The target is dihydrofolate reductase type 1 from Escherichia coli, an enzyme that reduces dihydrofolate to tetrahydrofolate. The site addressed here consists of two helical segments and their neighbouring loops.

Target sequence: MKLSLMVAISKNGVIGNGPDIPWSAKGEQLLFKAITYNQWLLVGRKTFESMGALPNRKYAVVTRSSFTSDNENVLIFPSIKDALTNLKKITDHVIVSGGGEIYKSLIDQVDTLHISTIDIEPEGDVYFPEIPSNFRPVFTQDFASNINYSYQIWQKG

The binder is a 124-residue nanobody, numbered sequentially rather than by an antibody scheme.

Starting sequence: QVQLQESGGGLVQAGGSLRLSCTTSGRTSSIDTVSWFRQAPGEEREFVGAINWNGGSTYYADSVKGRFTISRDNAKNTFYLQMNSLKTEDTAVYYCAARLEGWISTREEFYDYWGQGTQVTVSS

Co-folded model of the target and the binder:
């Protein structure tokens, strides 16, 4: 099973501030929607609650709480390990989609990174982990918007 | 080109309940989030709660958790704020807001369209 990861990161490494993403870069969420279309997403409960269950995706939500969902496209697991074990049986590709604890736990296991770097340096309290040194960028596209951002694909090798 | 209209405000006794409505119209296909904000006299506008357009996930400010519930109707063009166990500090003008193509945020500057507001007054 292939693992990919998708994240938007500020220039100073921030991915969150309390319950919020501390920027709004027009177009970046459309990029997220395009990359994640018809994919399985692995997310923590708090990130899922902010994102919601977008159409044409399936979700593996990791939580130790009694969180439940009536949505047939949402599966709930008590741990990352349980989620990955079960997902191997039903898909060959999963996109790790946050939050910070999920990224930190899995970044050493992912094969591909989809990273949007947002041209802003906000205050924040959630940071993306250091990218392992065996990744290198293999694709870059810049976008001009109200806040410019640069999308990169990184691969091991 | 999204229009939002709040309704259902009024006078209510402390401990009572009130339901606000937010009707959306126009080009709603890009709406990802609908949120409620409120502003008391002399205060900054503050986040109350939000709901995802498609997924039905909700998020609430700590001051209203357990008392307020946001929901969506079957036609998906009206959102409700059910306010229970109302307190005098809940007195404010309540606004609904829509965010295009973005997750739930507590920051008002990230919402693209706003209603005109509806007054809620909680008497002691």
């Amino acid at each position: 099973m292939k693992l990919s990861l998708m994240v938007a990161i500020s220039k100073n490494g921030v991915i969150g501030n309390g319950p919020d993403i501390p920027w709004s870069a027009k177009g970046e969420q459309l990029l997220f929607k395009a990359i994640t279309y018809n994919q399985w997403l692995l997310v923590g409960r708090k990130t899922f609650e902010s994102m919601g269950a977008l159409p044409n995706r399936k979700y593996a939500v990791v939580t130790r709480s009694s969180f439940t969902s009536d949505n047939e496209n949402v599966l709930i697991f008590p741990s990352i390990k349980d989620a990955l074990t079960n997902l191997k049986k039903i898909t060959d590709h999963v996109i790790v989609s946050g939050g910070g604890e999920i990224y930190k736990s899995l970044i050493d296991q992912v094969d591909t990174l989809h990273i949007s770097t947002i041209d802003i340096e906000p205050e924040g309290d959630v940071y993306f982990p250091e990218i392992p040194s065996n990744f290198r960028p293999v694709f870059t596209q810049d976008f001009a918007s109200n806040i410019n951002y640069s999308y990169q694909i990184w691969q091991k090798g | 080109q999204v229009q939002l209209q709040e309704s259902g405000g009024g006078l209510v006794q402390a401990g009572g309940s009130l339901r606000l409505s937010c009707t959306t119209s126009g080009r709603t296909s890009s709406i990802d989030t609908v949120s409620w904000f409120r502003q008391a006299p002399g205060e900054e506008r503050e986040f109350v709660g939000a709901i995802n357009w498609n997924g039905g996930s909700t998020y609430y400010a700590d001051s209203v958790k357990g008392r307020f519930t946001i929901s969506r109707d079957n036609a998906k063009n009206t959102f409700y704020l059910q306010m229970n166990s109302l307190k005098t500090e809940d007195t404010a003008v309540y606004y609904c807001a829509a965010r295009l193509e973005g997750w739930i945020s507590t920051r008002e500057e990230f919402y693209d369209y706003w209603g005109q507001g509806t007054q809620v007054t909680v008497s002691s």

Every structure and outcome here comes from computation, and none from measurement.

At the start, the binder's CDR3 meets the target's P19–S24 loop and both helical segments, around Q29 and S50. CDR2 lies along target E49–P55, and CDR1 supplies a salt bridge from D32 to target K33. Each variant is made from the best design so far, called the reference, and compared with it. Mutations always refer to the binder.

## Variant 1: G102→L

G102 in CDR3 only grazes target Q29. With leucine, the design scores level with the reference, so glycine stays. The leucine lies against target Q29, F32, K33 and L54 and makes a backbone hydrogen bond to Q29. Binder R99 and W103 lose hydrogen bonds, which may cancel the benefit.

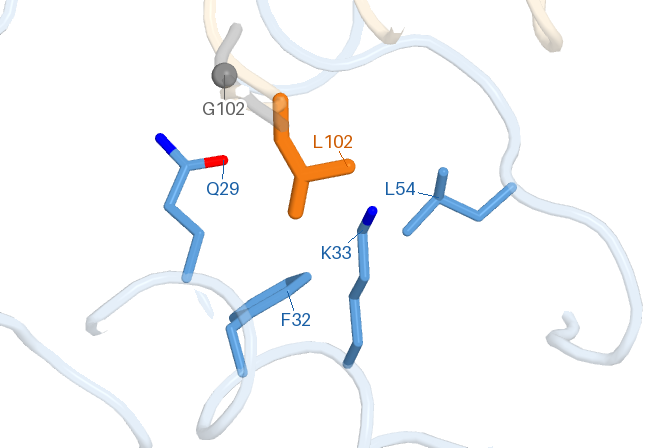
G102→L beside target Q29, F32, K33 and L54, with the old side chain gray, the new one orange and target residues blue. Here and below, any dashes link polar atoms that lie close in one sampled model; the discussion ignores those that don't recur across predictions.

## Variant 2: Y59→L/W103→R

Y59 in CDR2 rests on target P19, while W103 in CDR3 contacts target I21, Q29, F32, T47, S50 and M51 and hydrogen-bonds to Q29. The pair comes out ahead in the prediction and becomes the reference. L59 scarcely reaches P19, and R103 keeps only I21, S50 and M51, but binder N52 and S57 gain hydrogen bonds to the target E49 backbone. CDR2 may sit better, though neither mutation can be credited alone.

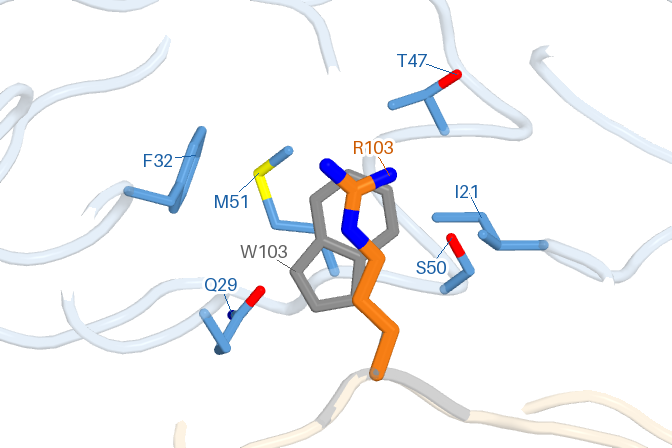
W103→R among target I21, Q29, F32, T47, S50 and M51.

## Variant 3: S57→Y/R107→S

S57 in CDR2 touches target E49 and hydrogen-bonds to its backbone, and R107 in CDR3 brushes target D20 and P22. This variant scores far below the reference. The binder cannot be placed with confidence, so there are no contacts to show which mutation is responsible.

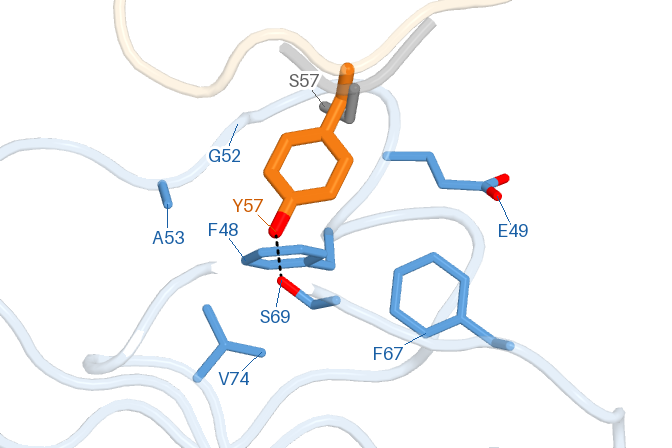
S57→Y with target residues including F48, E49, G52 and A53.

## Variant 4: N52→Y/S57→F

Both CDR2 residues hydrogen-bond to the target E49 backbone, and N52 also lies against target G52. The result is far inferior by the score, and no reliable complex emerges. Two aromatic rings may be too bulky where small polar residues approach the target's main chain.

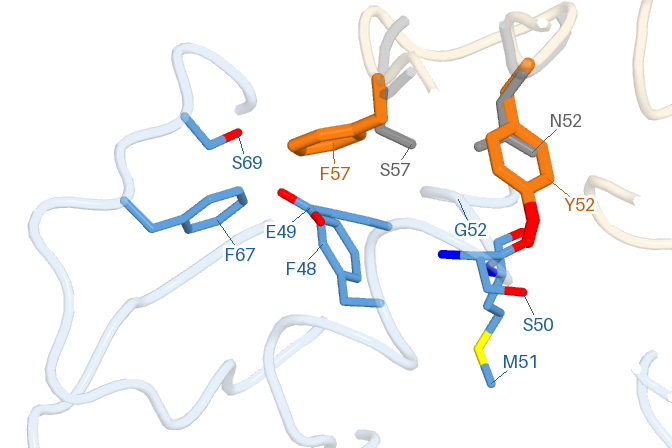
N52→Y/S57→F near the target stretch from F48 to G52.

## Variant 5: R107→S

R107, with its faint contacts to target D20 and P22, now changes alone. The variant comes out far behind in the prediction. Serine still grazes D20, but binder N52 loses target E49 and G52, and binder N54 loses target P55. The arginine's direct contacts do not explain so large an effect; it may support the shape of CDR3 or offer favorable charge near D20.

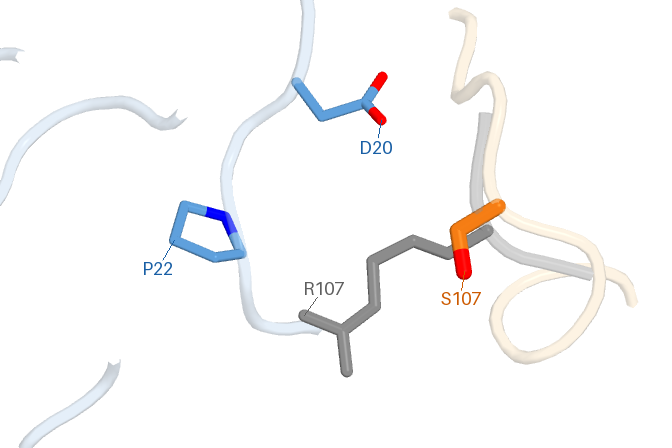
R107→S beside target D20 and P22.

## Variant 6: S57→G

This mutation removes the side chain of S57, which contacts target E49 and bonds to its backbone. Glycine scores above the reference and is carried forward. It hardly touches E49, yet binder G55 gains a main-chain hydrogen bond with target A53 and L59 settles on target P19, while N54 loses its packing on target P55. Extra room or backbone freedom probably lets CDR2 adjust.

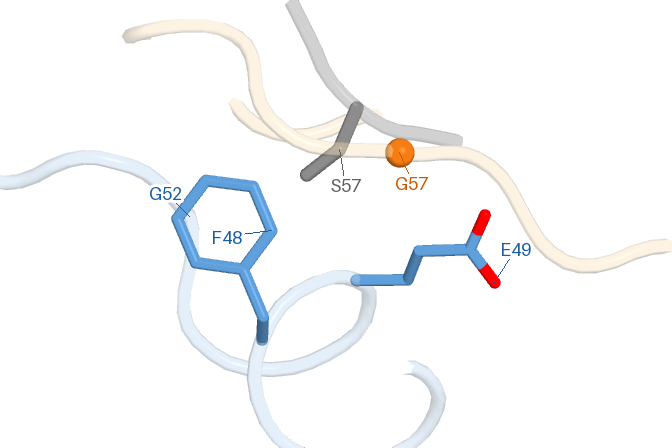
S57→G beside target F48, E49 and G52.

## Variant 7: N52→K/F110→L

N52 contacts target E49 and G52, while F110 in CDR3 covers target P22, W23 and S24. Together the mutations score far below the reference. K52 bonds to the target M51 backbone and lies against M51 and G52, L110 makes only glancing contacts, and binder D32 loses its salt bridge to target K33. That loss may matter, but the two mutations' effects cannot be separated.

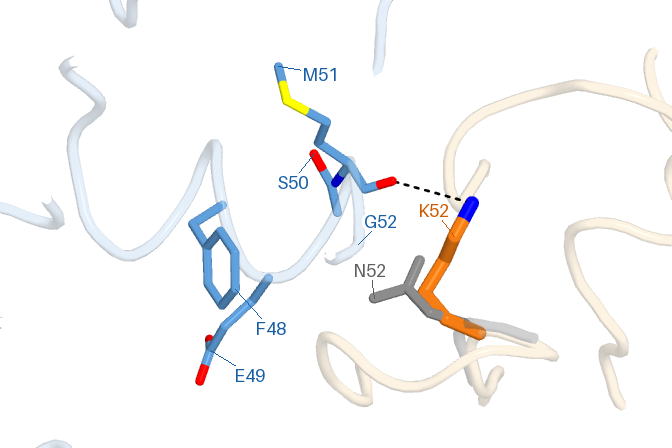
N52→K along target F48, E49, S50, M51 and G52.

## Variant 8: G102→L

Leucine again replaces the glycine near target Q29, now in a reference carrying L59, R103 and G57. Here it is far inferior by the score. L102 contacts target Q29, F32, K33, M51 and L54, but binder R99 loses its bond to target S24, and N52 and E101 lose packing. A mutation that was neutral earlier is now costly, perhaps because the adjusted interface accommodates it less easily.

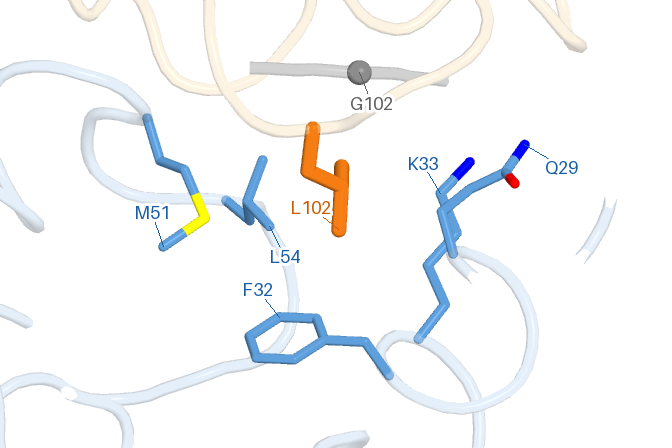
G102→L among target Q29, F32, K33, M51 and L54.

## Variant 9: T106→N/F110→H

T106 in CDR3 holds target D20 through backbone and side-chain hydrogen bonds, and F110 rests on target P22–S24. This pair comes out behind in the prediction. N106 only skims D20, H110 keeps W23 and S24 but not P22, and binder E101 loses a salt bridge to target K33. The missing polar contacts are a plausible cause.

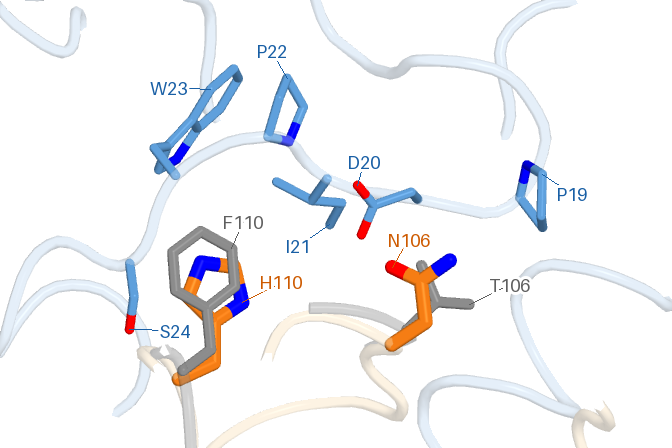
T106→N/F110→H along the target loop from P19 to S24.

## Variant 10: N54→I/R99→Q

N54 in CDR2 lightly touches target A53, L54 and P55, and R99 in CDR3 hydrogen-bonds to target S24. The variant scores far below the reference. I54 packs against P55 and Q99 retains the S24 bond, but binder E101 shifts from target Q29 and L30 toward K26 and G27. A disturbed CDR3 could be the reason, though either mutation might contribute.

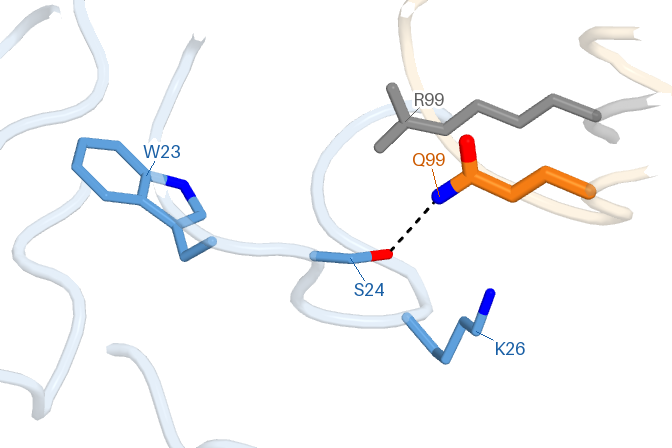
R99→Q beside target W23, S24 and K26.

## Variant 11: N54→W/G57→K

Both CDR2 residues make marginal contacts, N54 with target A53–P55 and G57 with target E49. In the prediction, the combination comes out far behind. It yields no trustworthy arrangement of the two proteins, so contacts cannot explain the result.

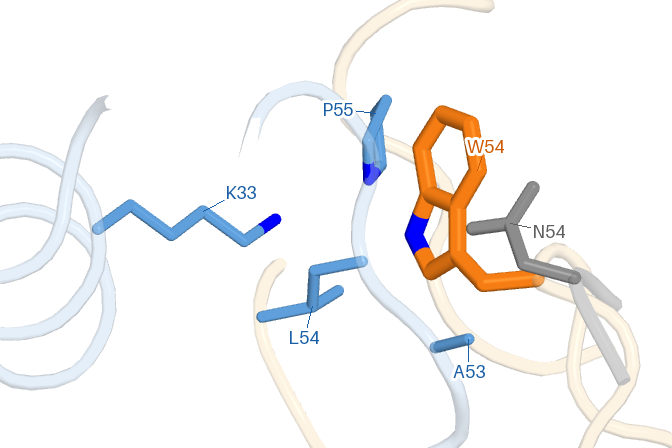
N54→W with target K33, A53, L54 and P55.

## Variant 12: N54→W

N54, at the fringe of target A53–P55, now changes while G57 stays. This design is superior by the score and becomes the reference. Tryptophan packs against target L54 and P55, nonpolar residues that likely suit its broad ring better than a small amide. The comparison also implicates G57→K in the previous result.

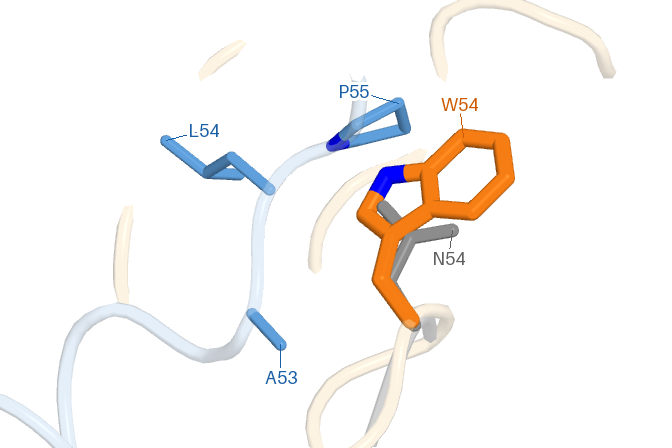
N54→W beside target A53, L54 and P55.

## Variant 13: F110→A

Alanine removes the ring that covers target P22, W23 and S24. The score is about unchanged, and the reference keeps F110. A110 just reaches S24, while CDR2 trades some backbone bonds and W54 gains contact with target A53. The ring appears dispensable despite its contacts, or the CDR2 changes compensate.

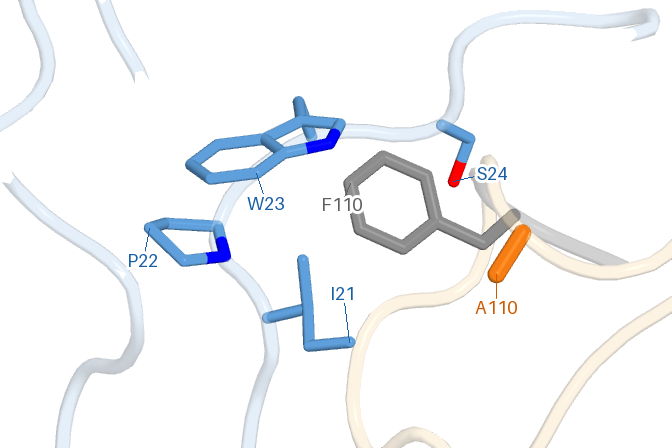
F110→A beside target I21, P22, W23 and S24.

## Variant 14: G57→S/R107→S

G57 sits at the edge of target E49, and R107 at the edge of target D20 and P22. With serine at both positions, the design scores far below the reference. S57 packs against E49 again, but binder N52 loses target S50 and G52. This fits the earlier single mutations, which favored glycine at 57 and arginine at 107 over serine.

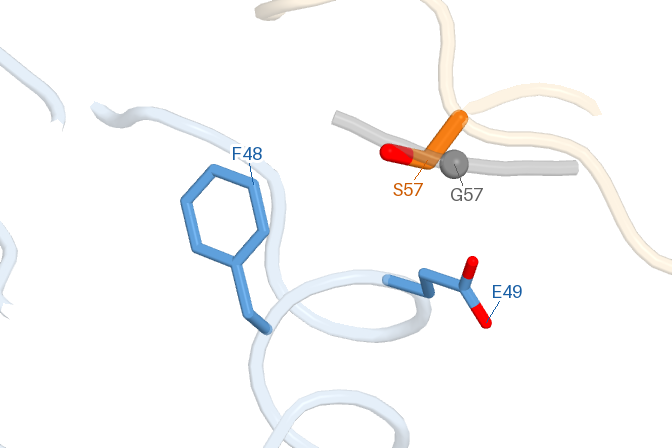
G57→S beside target F48 and E49.

## Variant 15: E101→W

E101 in CDR3 lies against target Q29 and L30 and forms a salt bridge with target K33. Tryptophan proves inferior by the score. It contacts L30 and K33 and bonds to Q29 through its backbone, but a neutral ring presumably cannot make up for the lost charge pair.

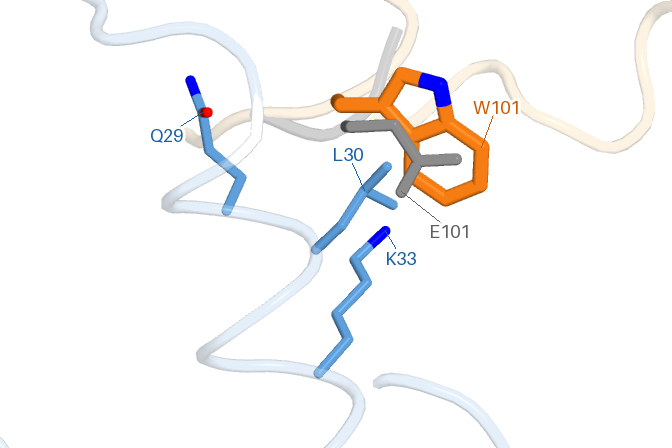
E101→W beside target Q29, L30 and K33.

## Variant 16: F110→W

A larger ring replaces the phenylalanine on target P22–S24. The variant comes out behind in the prediction. W110 keeps those contacts and adds target I21, but binder L59 and T106 lose packing on target P19 and D20, respectively. The added bulk seems to unsettle other contacts along this loop.

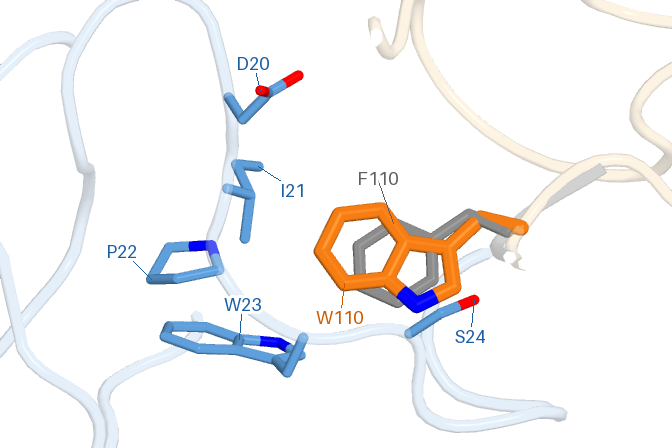
F110→W along the target loop from D20 to S24.

## Variant 17: D32→N

D32 forms the CDR1 salt bridge to target K33, and asparagine has a similar shape without the charge. The design scores far below the reference. N32 only brushes target Q29, M51 and L54, and binder W54 loses its packing on target L54 and P55. The salt bridge probably helps position the binder well beyond CDR1.

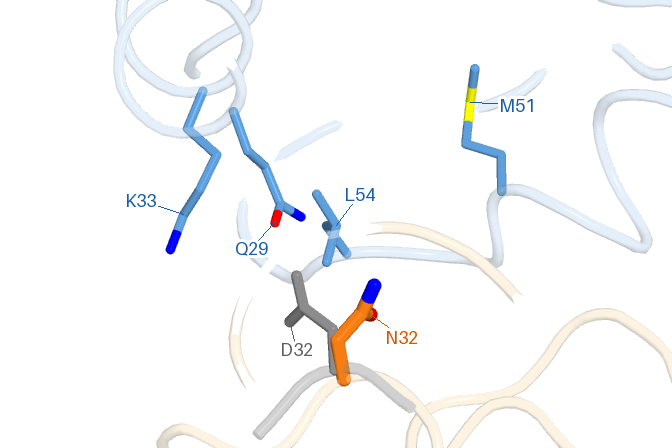
D32→N among target Q29, K33, M51 and L54.

## Variant 18: S105→F

S105 in CDR3 hydrogen-bonds to target D20. By the score, phenylalanine is inferior. Its ring lies against D20, and binder I104 and T106 gain packing, but a carboxylate is likely better served by a hydroxyl than by a nonpolar surface.

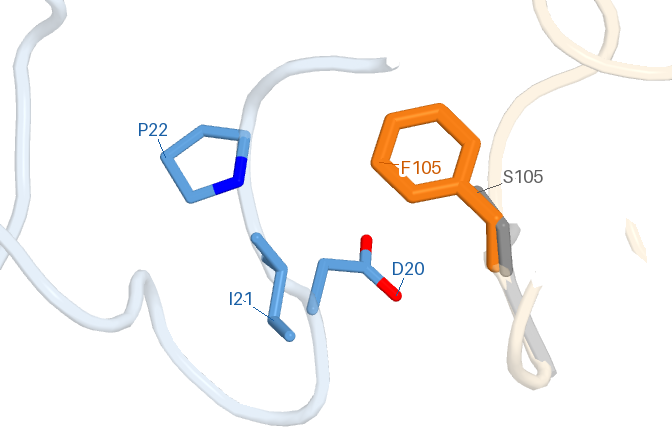
S105→F beside target D20, I21 and P22.

## Variant 19: R103→W

R103, which contacts target I21, S50 and M51, reverts to the original tryptophan. The two designs come out about even, so arginine stays. W103 recovers target Q29, F32 and T47, while binder E101 loses its salt bridge and W54 loses target L54, possibly an equal trade. This hints that Y59→L mattered in variant 2, although it is never tested alone and the background has changed.

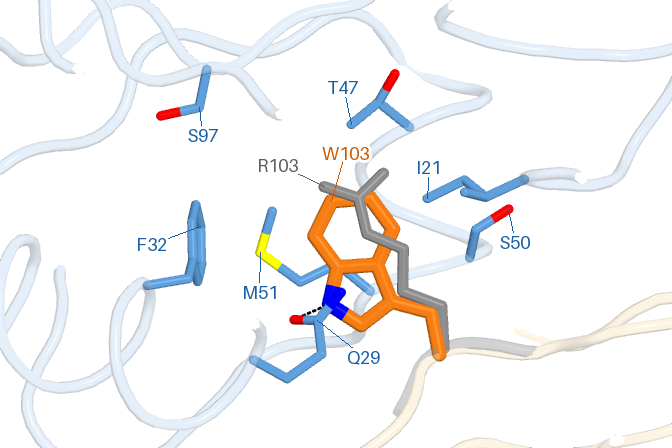
R103→W with target residues including I21, Q29, F32, T47, S50 and M51.

## The final design

The overall best is variant 12, which carries N54→W/S57→G/Y59→L/W103→R. It scores far above the starting design, and its interface is predicted with confidence.

Final sequence: QVQLQESGGGLVQAGGSLRLSCTTSGRTSSIDTVSWFRQAPGEEREFVGAINWWGGGTLYADSVKGRFTISRDNAKNTFYLQMNSLKTEDTAVYYCAARLEGRISTREEFYDYWGQGTQVTVSS

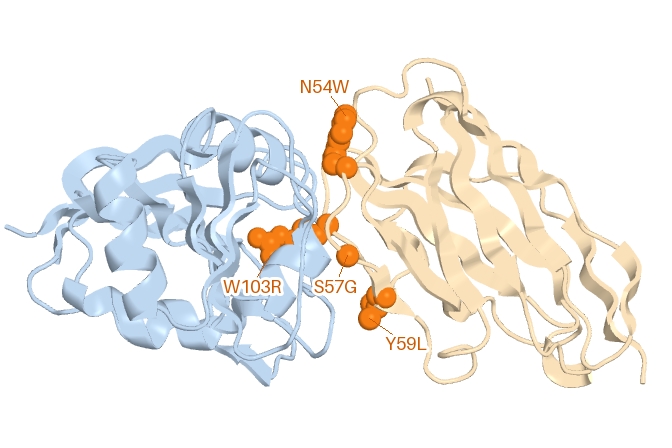
The whole final complex, with the target pale blue, the binder pale orange and side chains that differ from the start shown as orange spheres.

## What this target wants from a binder

The predictions favor acidic side chains at binder positions 32 and 101, both paired with target K33. Target D20 is best met by small hydrogen-bonding residues, S105 and probably T106. Binder R107 is worth keeping despite its sparse contacts. Binder R99 bonds to target S24 and D112 pairs with target K26, though neither contribution is tested alone.

In CDR2, the predictions favor tryptophan at 54 against target L54 and P55, and glycine at 57 beside target E49. The best design also keeps N52 against the target backbone and places L59 on target P19. There is more latitude at binder position 103, where arginine and tryptophan score alike, and at 110, where alanine matches phenylalanine.

The predictions argue against removing the charges at binder positions 32, 101 and 107, and against adding bulk at 105, 110 or, in the improved background, 102. Large residues at 52 and 57 also fare poorly, though they appear only in double mutants. Extra packing is favored where it leaves the salt bridges, hydrogen bonds and neighbouring contacts in place.